# Fitting a nanobody to a Brucella VapC toxin

Our target was a VapC family toxin from a type II toxin-antitoxin system of Brucella: MTTFVDTNILLCMSNPNEEHHQWAIDEFIKCKEAGPTVICDIVYSEFSVGMKNKSDVDTAISAFSVDRLPYTDDALFNAGKVFQIYRHKHKGQKTNVLPDFMIGAIASFHGIPLMTLNKKDYTKYFPALKIICPTK

We started from this nanobody: EVQLVESGGGLVQTGDSLRLSCAASGSDIDRYLTAWFRQAPGKQRELVARVLGKDSTAYADFAKVRFTISRDTAKQTVYLQMSSLRPEDTAVYYCAVLQPYPVYWGQGTQVTVSS

Backbone model:
């Protein structure tokens, strides 16, 4: 069983001071035992924000043993339509949620569970998406 | 600040064993992802082995049978035990500690395996 990994999981596993650090490591290991772990281009880009250079990003991804899953046009289109629905309900007041919709759309399109710290970002707009998150 | 110093490389013959050491200072290595990478001439740097969390290990396919990663938390040292060495294992071996903001690297130690 393949697991899709959100950016906040990679950051959380990397920093022992994170509230959910140990949960993220333990759960990631369980997911790796069950099958491949994958990230999308948006996760790569978001993870890169604090890195000095690309080779450090590639090093970390290699060391976590996560694989890259490319986008399809269907997943990209669905992300756009979910964002359109969001903007209609919120009258365009928040525009910074598109990356989350792109992450949710590719995981939902492939029917792959998403491991994340923030299930609220996904449950409303991707109700069929299985989410792996800490309790409480 | 994290500092990493590798040692234990050298010239050996096919079939020999080596243990590489990576002494860490400024980090609690049992709390961070620690790894060995290698870079052969003309090749890209590649993962050899890593430890995630307390004791979760993973190995590249070429390393699964012949190499063992371990840590000694009292000495703050990461090891790579290499056995049944082959000429294709010739590379500079680097240790890394992944606080991905930043990634810390050692200077590398050369391993040369003659036929």
């Amino acid at each position: 069983m393949t697991t899709f990994v959100d950016t906040n999981i990679l950051l959380c596993m990397s920093n022992p001071n994170e509230e959910h650090h140990q949960w993220a490591i333990d759960e990631f290991i369980k997911c790796k035992e069950a099958g491949p772990t994958v990230i999308c281009d948006i996760v790569y880009s978001e993870f890169s924000v604090g890195m000095k250079n690309k080779s450090d990003v590639d090093t970390a991804i290699s060391a976590f043993s996560v694989d890259r899953l490319p986008y399809t046009d269907d997943a990209l289109f669905n992300a756009g339509k979910v964002f359109q629905i969001y903007r209609h309900k919120h009258k365009g007041q928040k525009t910074n949620v598109l990356p989350d919709f792109m992450i949710g759309a590719i995981a939902s399109f492939h029917g792959i569970p998403l491991m994340t710290l923030n299930k609220k970002d996904y449950t409303k707009y991707f109700p069929a998406l299985k989410i792996i998150c800490p309790t409480k | 600040e994290v500092q990493l110093v590798e040692s234990g490389g050298g010239l050996v013959q096919t079939g020999d064993s080596l243990r590489l050491s990576c002494a860490a200072s400024g980090s609690d290595i049992d709390r961070y992802l620690t790894a060995w990478f290698r870079q052969a001439p003309g090749k890209q740097r590649e993962l050899v082995a890593r430890v995630l969390g307390k004791d979760s290990t993973a190995y590249a396919d070429f390393a699964k049978v012949r190499f063992t990663i371990s840590r000694d938390t009292a000495k703050q040292t990461v090891y790579l035990q290499m056995s049944s060495l082959r000429p294709e294992d010739t590379a500079v071996y680097y240790c890394a500690v992944l606080q991905p903001y930043p990634v810390y690297w050692g200077q590398g130690t050369q391993v040369t395996v003659s036929s």

The site was mostly helical. The nanobody's CDR3 lay against target Leu11, Ser14 and a stretch from Phe47 to Ala63. CDR1 reached target Pro16, Ala63 and Phe64, CDR2 met target Ile25, Phe28, Ile29 and Ala63, and the framework leaned on target Thr59 and Ala63.

Numbering is sequential along each chain and follows no antibody scheme. All structures and binding effects here were predicted, so experiments might show something different.

## 1. Leu98Ser

We began in CDR3, where Leu98, resting on target Ala60 and Ala63, became serine. This variant was predicted to bind far less avidly than the running best, at that point our starting design. It had no reliable placement on the target. Presumably a small polar side chain covered those alanine methyl groups poorly.

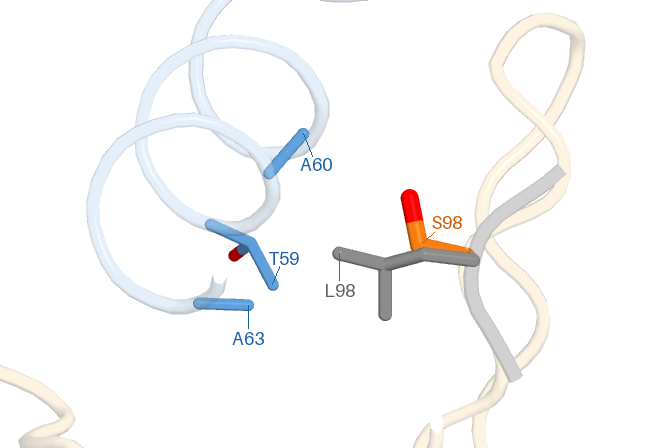
Leu98Ser, with the old side chain gray, the new one orange, and target Thr59, Ala60 and Ala63 blue. Here and below, any dashes link polar atoms that lie close in one sampled model; a bond that most other predictions lack is treated as absent in the text.

## 2. Arg50Tyr

In CDR2, Arg50 hydrogen-bonded to the backbone of target Ala63. With tyrosine in its place, the modelled interaction was strongly disfavoured, and no convincing complex emerged. A rigid ring probably could not reproduce the reach of arginine's flexible hydrogen-bond donor.

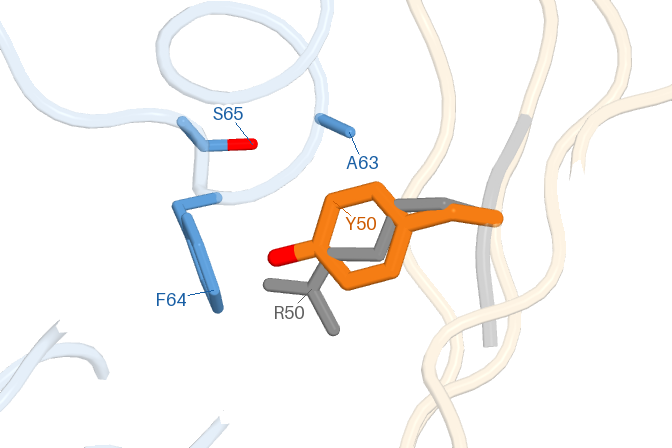
Arg50Tyr overlaid on the earlier pose, beside target Ala63, Phe64 and Ser65.

## 3. Leu33Tyr, Leu52Tyr and Val103Lys

Next came one mutation in each CDR. Leu33 had touched target Ala63 and Phe64, Leu52 target Ile25 and Phe28, and Val103 target Asp56. Introduced into the running best, the trio produced a large predicted loss in binding. The binding geometry became uncertain. The tyrosines may have crowded their hydrophobic patches, though we could not blame any one mutation.

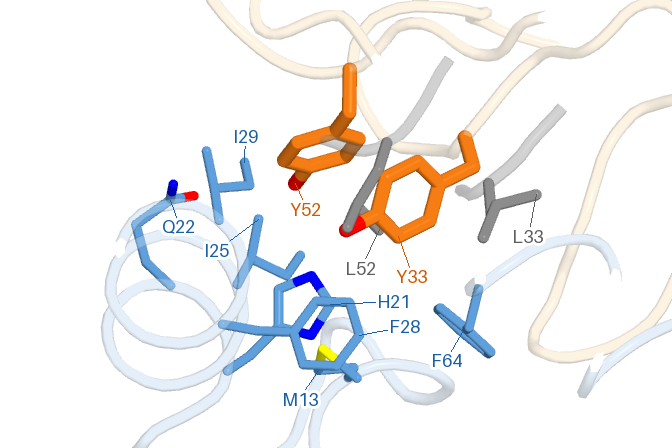
Leu52Tyr and Leu33Tyr among target residues including Ile25, Phe28, Ile29 and Phe64.

## 4. Arg31Asn, Leu98Phe and Val103Ala

Here CDR1's Arg31, which lay on target Pro16, changed along with Leu98, over the two target alanines, and Val103, beside target Asp56. The prediction: about the same binding, so we kept the starting design.

Asn31 still met target Pro16, Phe98 added target Thr59, and the binder's Tyr101 gained packing against target Phe47. Ala103 had no steady partner. Gains and losses may have cancelled.

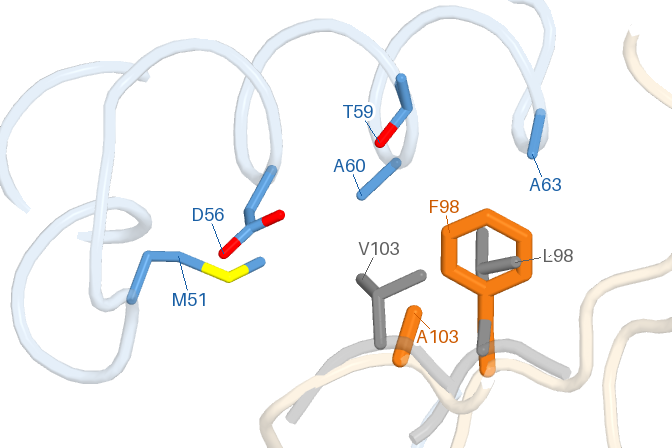
Leu98Phe and Val103Ala near target Asp56, Thr59, Ala60 and Ala63.

## 5. Arg50Leu

We returned to Arg50 and its hydrogen bond to target Ala63, this time substituting leucine. The variant was expected to bind far less avidly than the running best, and it had no dependable pose. Leucine's side chain cannot donate a hydrogen bond, so this again suggested a need for arginine's long polar reach.

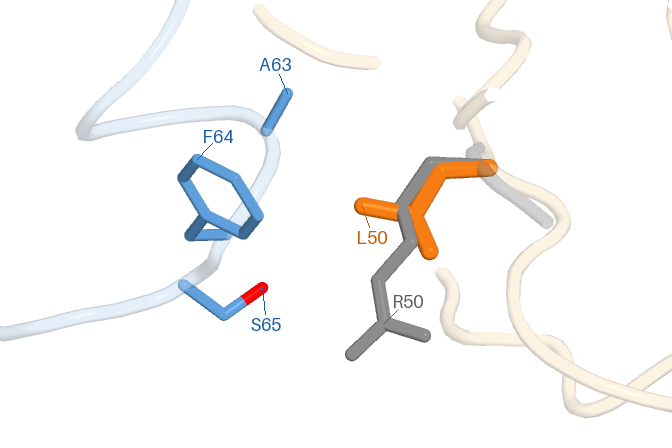
Arg50Leu superimposed on the earlier pose, with target Ala63, Phe64 and Ser65.

## 6. Leu98Trp

What about tryptophan in place of Leu98, over target Ala60 and Ala63? The computed interaction was essentially unaffected, and leucine stayed. Trp98 kept both alanines and reached target Thr59, while the binder's Leu52 picked up target Phe64. Apparently position 98 needed hydrophobic cover, and extra bulk bought nothing.

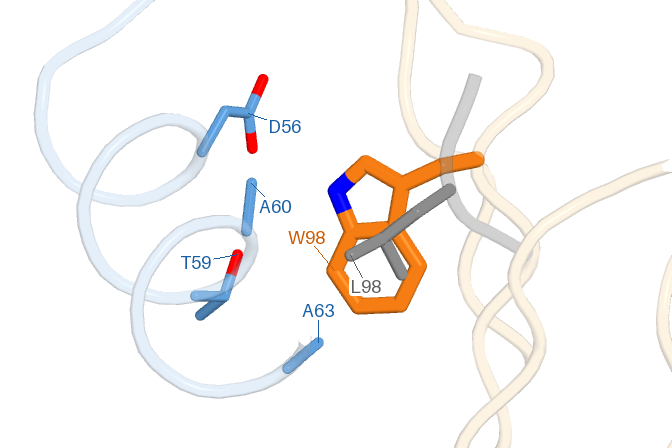
Leu98Trp with target Asp56, Thr59, Ala60 and Ala63.

## 7. Pro100Val

Further along CDR3, Pro100 sat against target Ser14, Phe47 and Met51. Introducing valine produced a predicted gain in binding, and this became the running best.

Val100 lay against target Ser14 and Asn15, and its backbone hydrogen-bonded to that serine's backbone. Elsewhere, Leu52 reached target Ile29, and framework Trp105 hydrogen-bonded to target Asp56. Proline restricts the backbone and lacks an amide hydrogen, so replacing it plausibly let the two main chains pair.

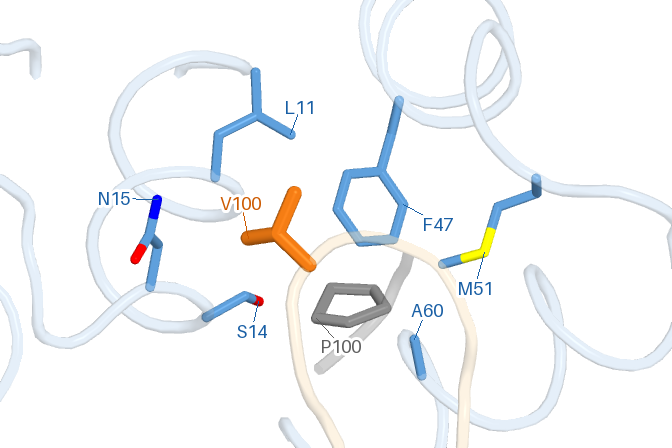
Pro100Val among target residues including Ser14, Asn15, Phe47 and Met51.

## 8. Tyr101Leu

Its neighbour Tyr101 touched target Leu11, Gly50 and Met51 and hydrogen-bonded to the backbone of target Phe47. The forecast for leucine: a worse binder, which we set aside. Leu101 rested on target Phe47, Gly50 and Met51, without the hydrogen bond or the Leu11 contact. Either loss may have mattered in this version of the loop.

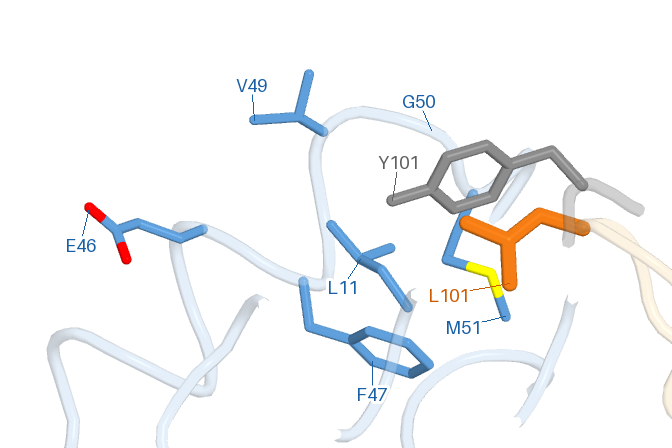
Tyr101Leu near target Leu11, Phe47, Gly50 and Met51.

## 9. Leu33Phe and Ala58Phe

Phenylalanine now replaced both Leu33, on target Ala63 and Phe64, and CDR2's Ala58, which only grazed target Ser65. The variant was predicted to bind far less avidly than the running best and could not be placed with confidence. As in step 3, a ring at position 33 may have been too bulky, but neither step tested that alone.

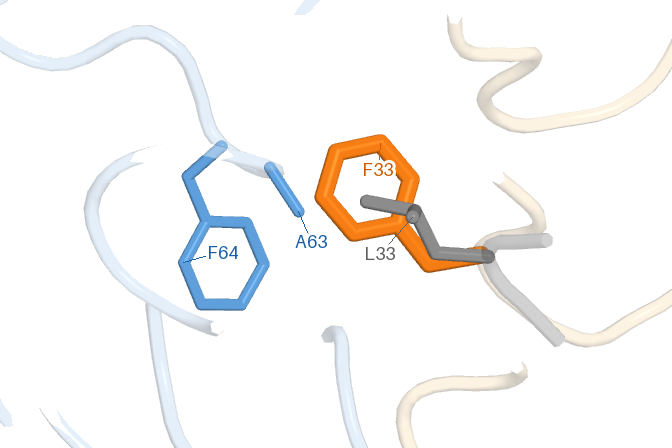
Leu33Phe beside target Ala63 and Phe64.

## 10. Arg31Leu

This step exchanged Arg31, on target Pro16, for leucine. Under that mutation, the predicted interaction was strongly disfavoured. Leu31 still touched the proline, while over in CDR3, Tyr101 lost target Leu11. Those small shifts did not explain so large a drop.

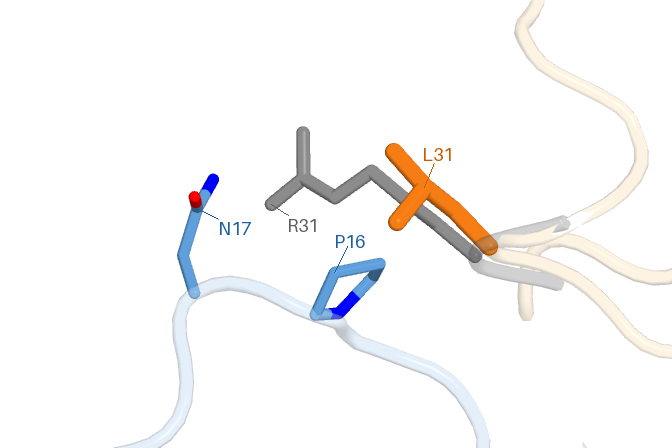
Arg31Leu beside target Pro16 and Asn17.

## 11. Ala58Lys, Gln99Glu and Tyr101Gln

Ala58 and CDR3's Gln99 only brushed target Ser65 and Ser14, respectively, while Tyr101 engaged target Leu11, Phe47, Gly50 and Met51. Together, their replacements produced a loss in computed binding, and the running best stood.

Lys58 settled against target Ser65, Glu99 remained marginal, and Gln101 preserved tyrosine's contacts, hydrogen bond included. Framework Phe37 gained target Ser62, while Leu52 lost target Ile29. The contacts offered no clear cause.

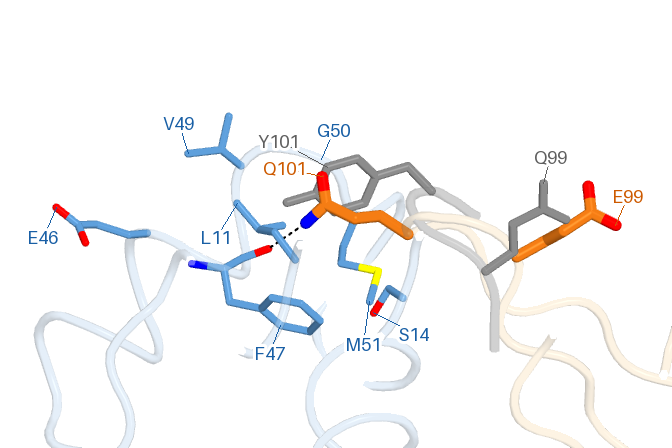
Tyr101Gln and Gln99Glu near target Leu11, Ser14, Phe47, Gly50 and Met51.

## 12. Ala58Leu and Gln99Glu

Again we changed Ala58 and Gln99, at the fringes of target Ser65 and Ser14. The prediction: a better binder, so both mutations joined Val100 in the running best.

Leu58 made fuller contact with target Ser65, Glu99 still hardly reached target Ser14, and Trp105 lost its hydrogen bond to target Asp56. Leucine may have filled space at the rim, although we could not separate its effect from glutamate's.

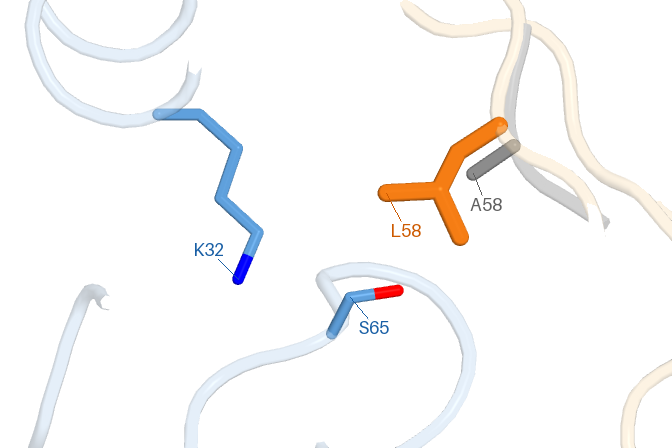
Ala58Leu with target Lys32 and Ser65.

## 13. Leu98Ile and Tyr101Asn

In this running best, Leu98 touched target Ala60, and Tyr101 covered target Leu11, Gly50 and Met51. The double variant was expected to bind less avidly, and we left it behind.

Ile98 met target Ala60 and Ala63. Asn101 kept only target Gly50, hydrogen-bonding to its backbone. The short polar side chain perhaps left too much hydrophobic surface bare, though isoleucine could have contributed.

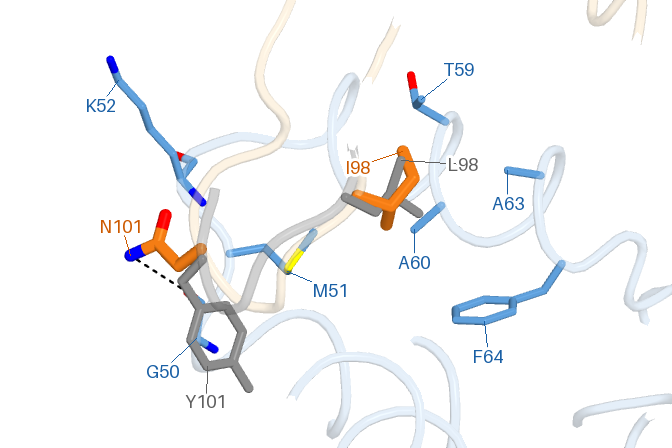
Tyr101Asn and Leu98Ile near target Gly50, Met51, Ala60 and Ala63.

## 14. Arg31Leu, Tyr101Leu and Pro102Thr

By now Arg31 both touched target Pro16 and hydrogen-bonded to target Asn17. Tyr101 lay on target Leu11, Gly50 and Met51, and CDR3's Pro102 had no consistent contact. With all three mutated, the modelled interaction was favoured, and this became the running best.

Leu31 only skimmed target Pro16 and His21, and Thr102 found no steady partner. But Leu101 covered target Leu11, Phe47, Gly50 and Met51, and Leu98 gained target Phe64.

Remember that each new leucine, alone, had hurt predicted binding. Perhaps removing Pro102 let CDR3 seat Leu101 differently, although the mutations from step 12 were also present now. Either way, context seemed to change what a mutation was worth.

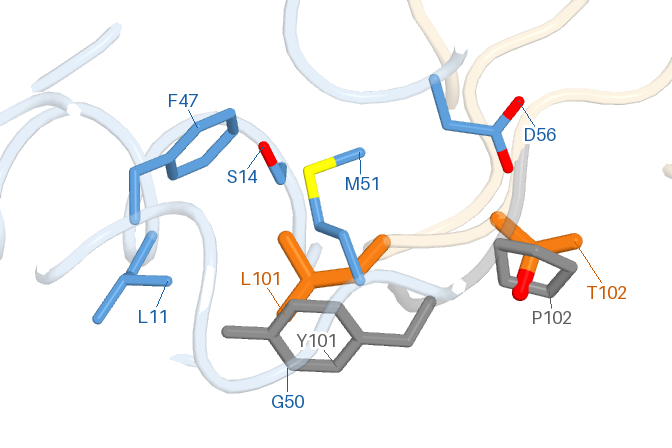
Tyr101Leu and Pro102Thr near target Leu11, Phe47, Gly50 and Met51.

## 15. Leu31Phe, Ser56Gly and Leu98Glu

Leu31 lightly touched target Pro16 and His21, CDR2's Ser56 met target Ile29, and Leu98 rested on target Ala60 and Phe64. Introduced into the running best, these mutations produced a large predicted loss in binding, with no trustworthy pose. Burying glutamate against a nonpolar surface was a plausible cause, consistent with step 1, but it was not isolated.

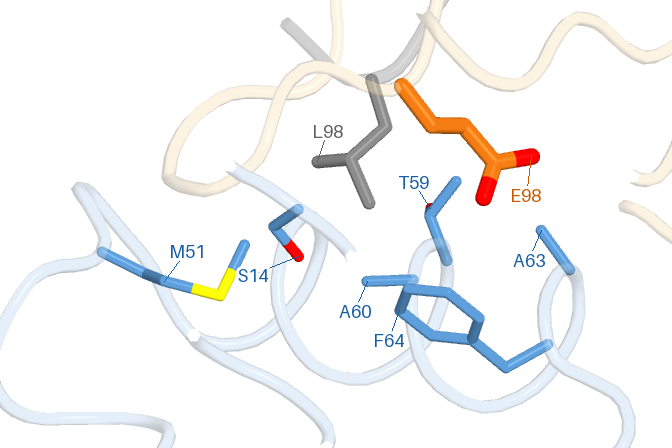
Leu98Glu overlaid on the earlier pose, near target Thr59, Ala60, Ala63 and Phe64.

## 16. Tyr32Arg, Arg50Asn and Leu52Asp

CDR1's Tyr32 lay on target Pro16, Arg50 touched and hydrogen-bonded to target Ala63, and Leu52 nestled among target Ile25, Phe28 and Phe64. The computed verdict: a far worse binder. No reliable arrangement emerged. Shortening residue 50 and putting a charge in a hydrophobic patch were both plausible costs, and losing the tyrosine may have added another.

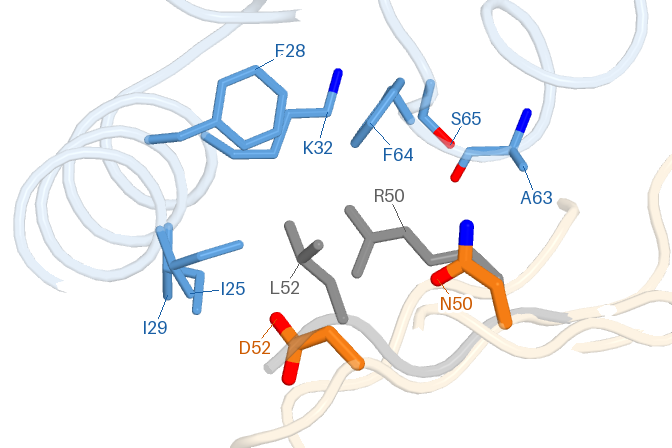
Arg50Asn and Leu52Asp superimposed on the earlier pose, near target Ile25, Phe28, Ala63 and Phe64.

## What this target wants

The best design overall came from step 14 and was predicted to bind far better than the start, with a confidently modelled interface. It carried Arg31Leu, Ala58Leu, Gln99Glu, Pro100Val, Tyr101Leu and Pro102Thr.

Its sequence was: EVQLVESGGGLVQTGDSLRLSCAASGSDIDLYLTAWFRQAPGKQRELVARVLGKDSTLYADFAKVRFTISRDTAKQTVYLQMSSLRPEDTAVYYCAVLEVLTVYWGQGTQVTVSS

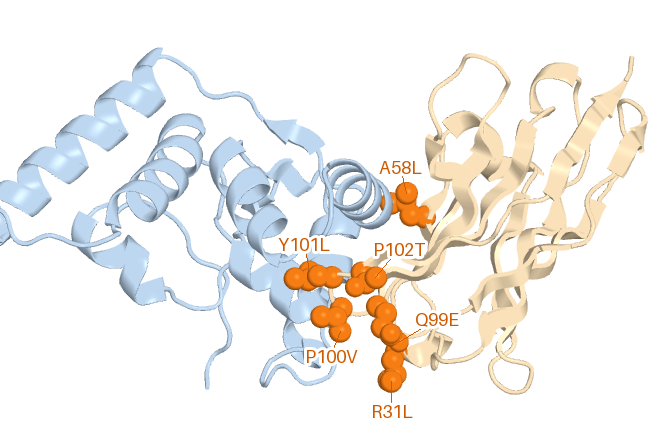
The final complex, with the target pale blue, the binder pale orange and the mutated side chains as orange spheres.

So what should you take away? The predictions favoured hydrophobic cover for the target's helices: binder Leu33 on target Ala63 and Phe64, Leu52 on target Ile25, Phe28 and Phe64, and Leu98 on target Ala60 and Phe64. Position 98 also tolerated aromatic rings. Around these, the binder kept Tyr32 on target Pro16, and framework Phe37, Leu47 and Trp105 along target Thr59 and Ala63.

They also favoured hydrogen bonds to the target's backbone, from Arg50 to target Ala63 and from Val100's main chain to target Ser14. Leu58, by target Lys32 and Ser65, was favoured together with Glu99. Leu101, spanning target Leu11, Phe47, Gly50 and Met51, was favoured only with its companion mutations.

They argued against replacing Arg50 or putting a small polar residue at 98 and, less directly, against rings at 33 and acidic side chains at 52 or 98. And they cautioned against borrowing Leu31 or Leu101 without the rest of the design.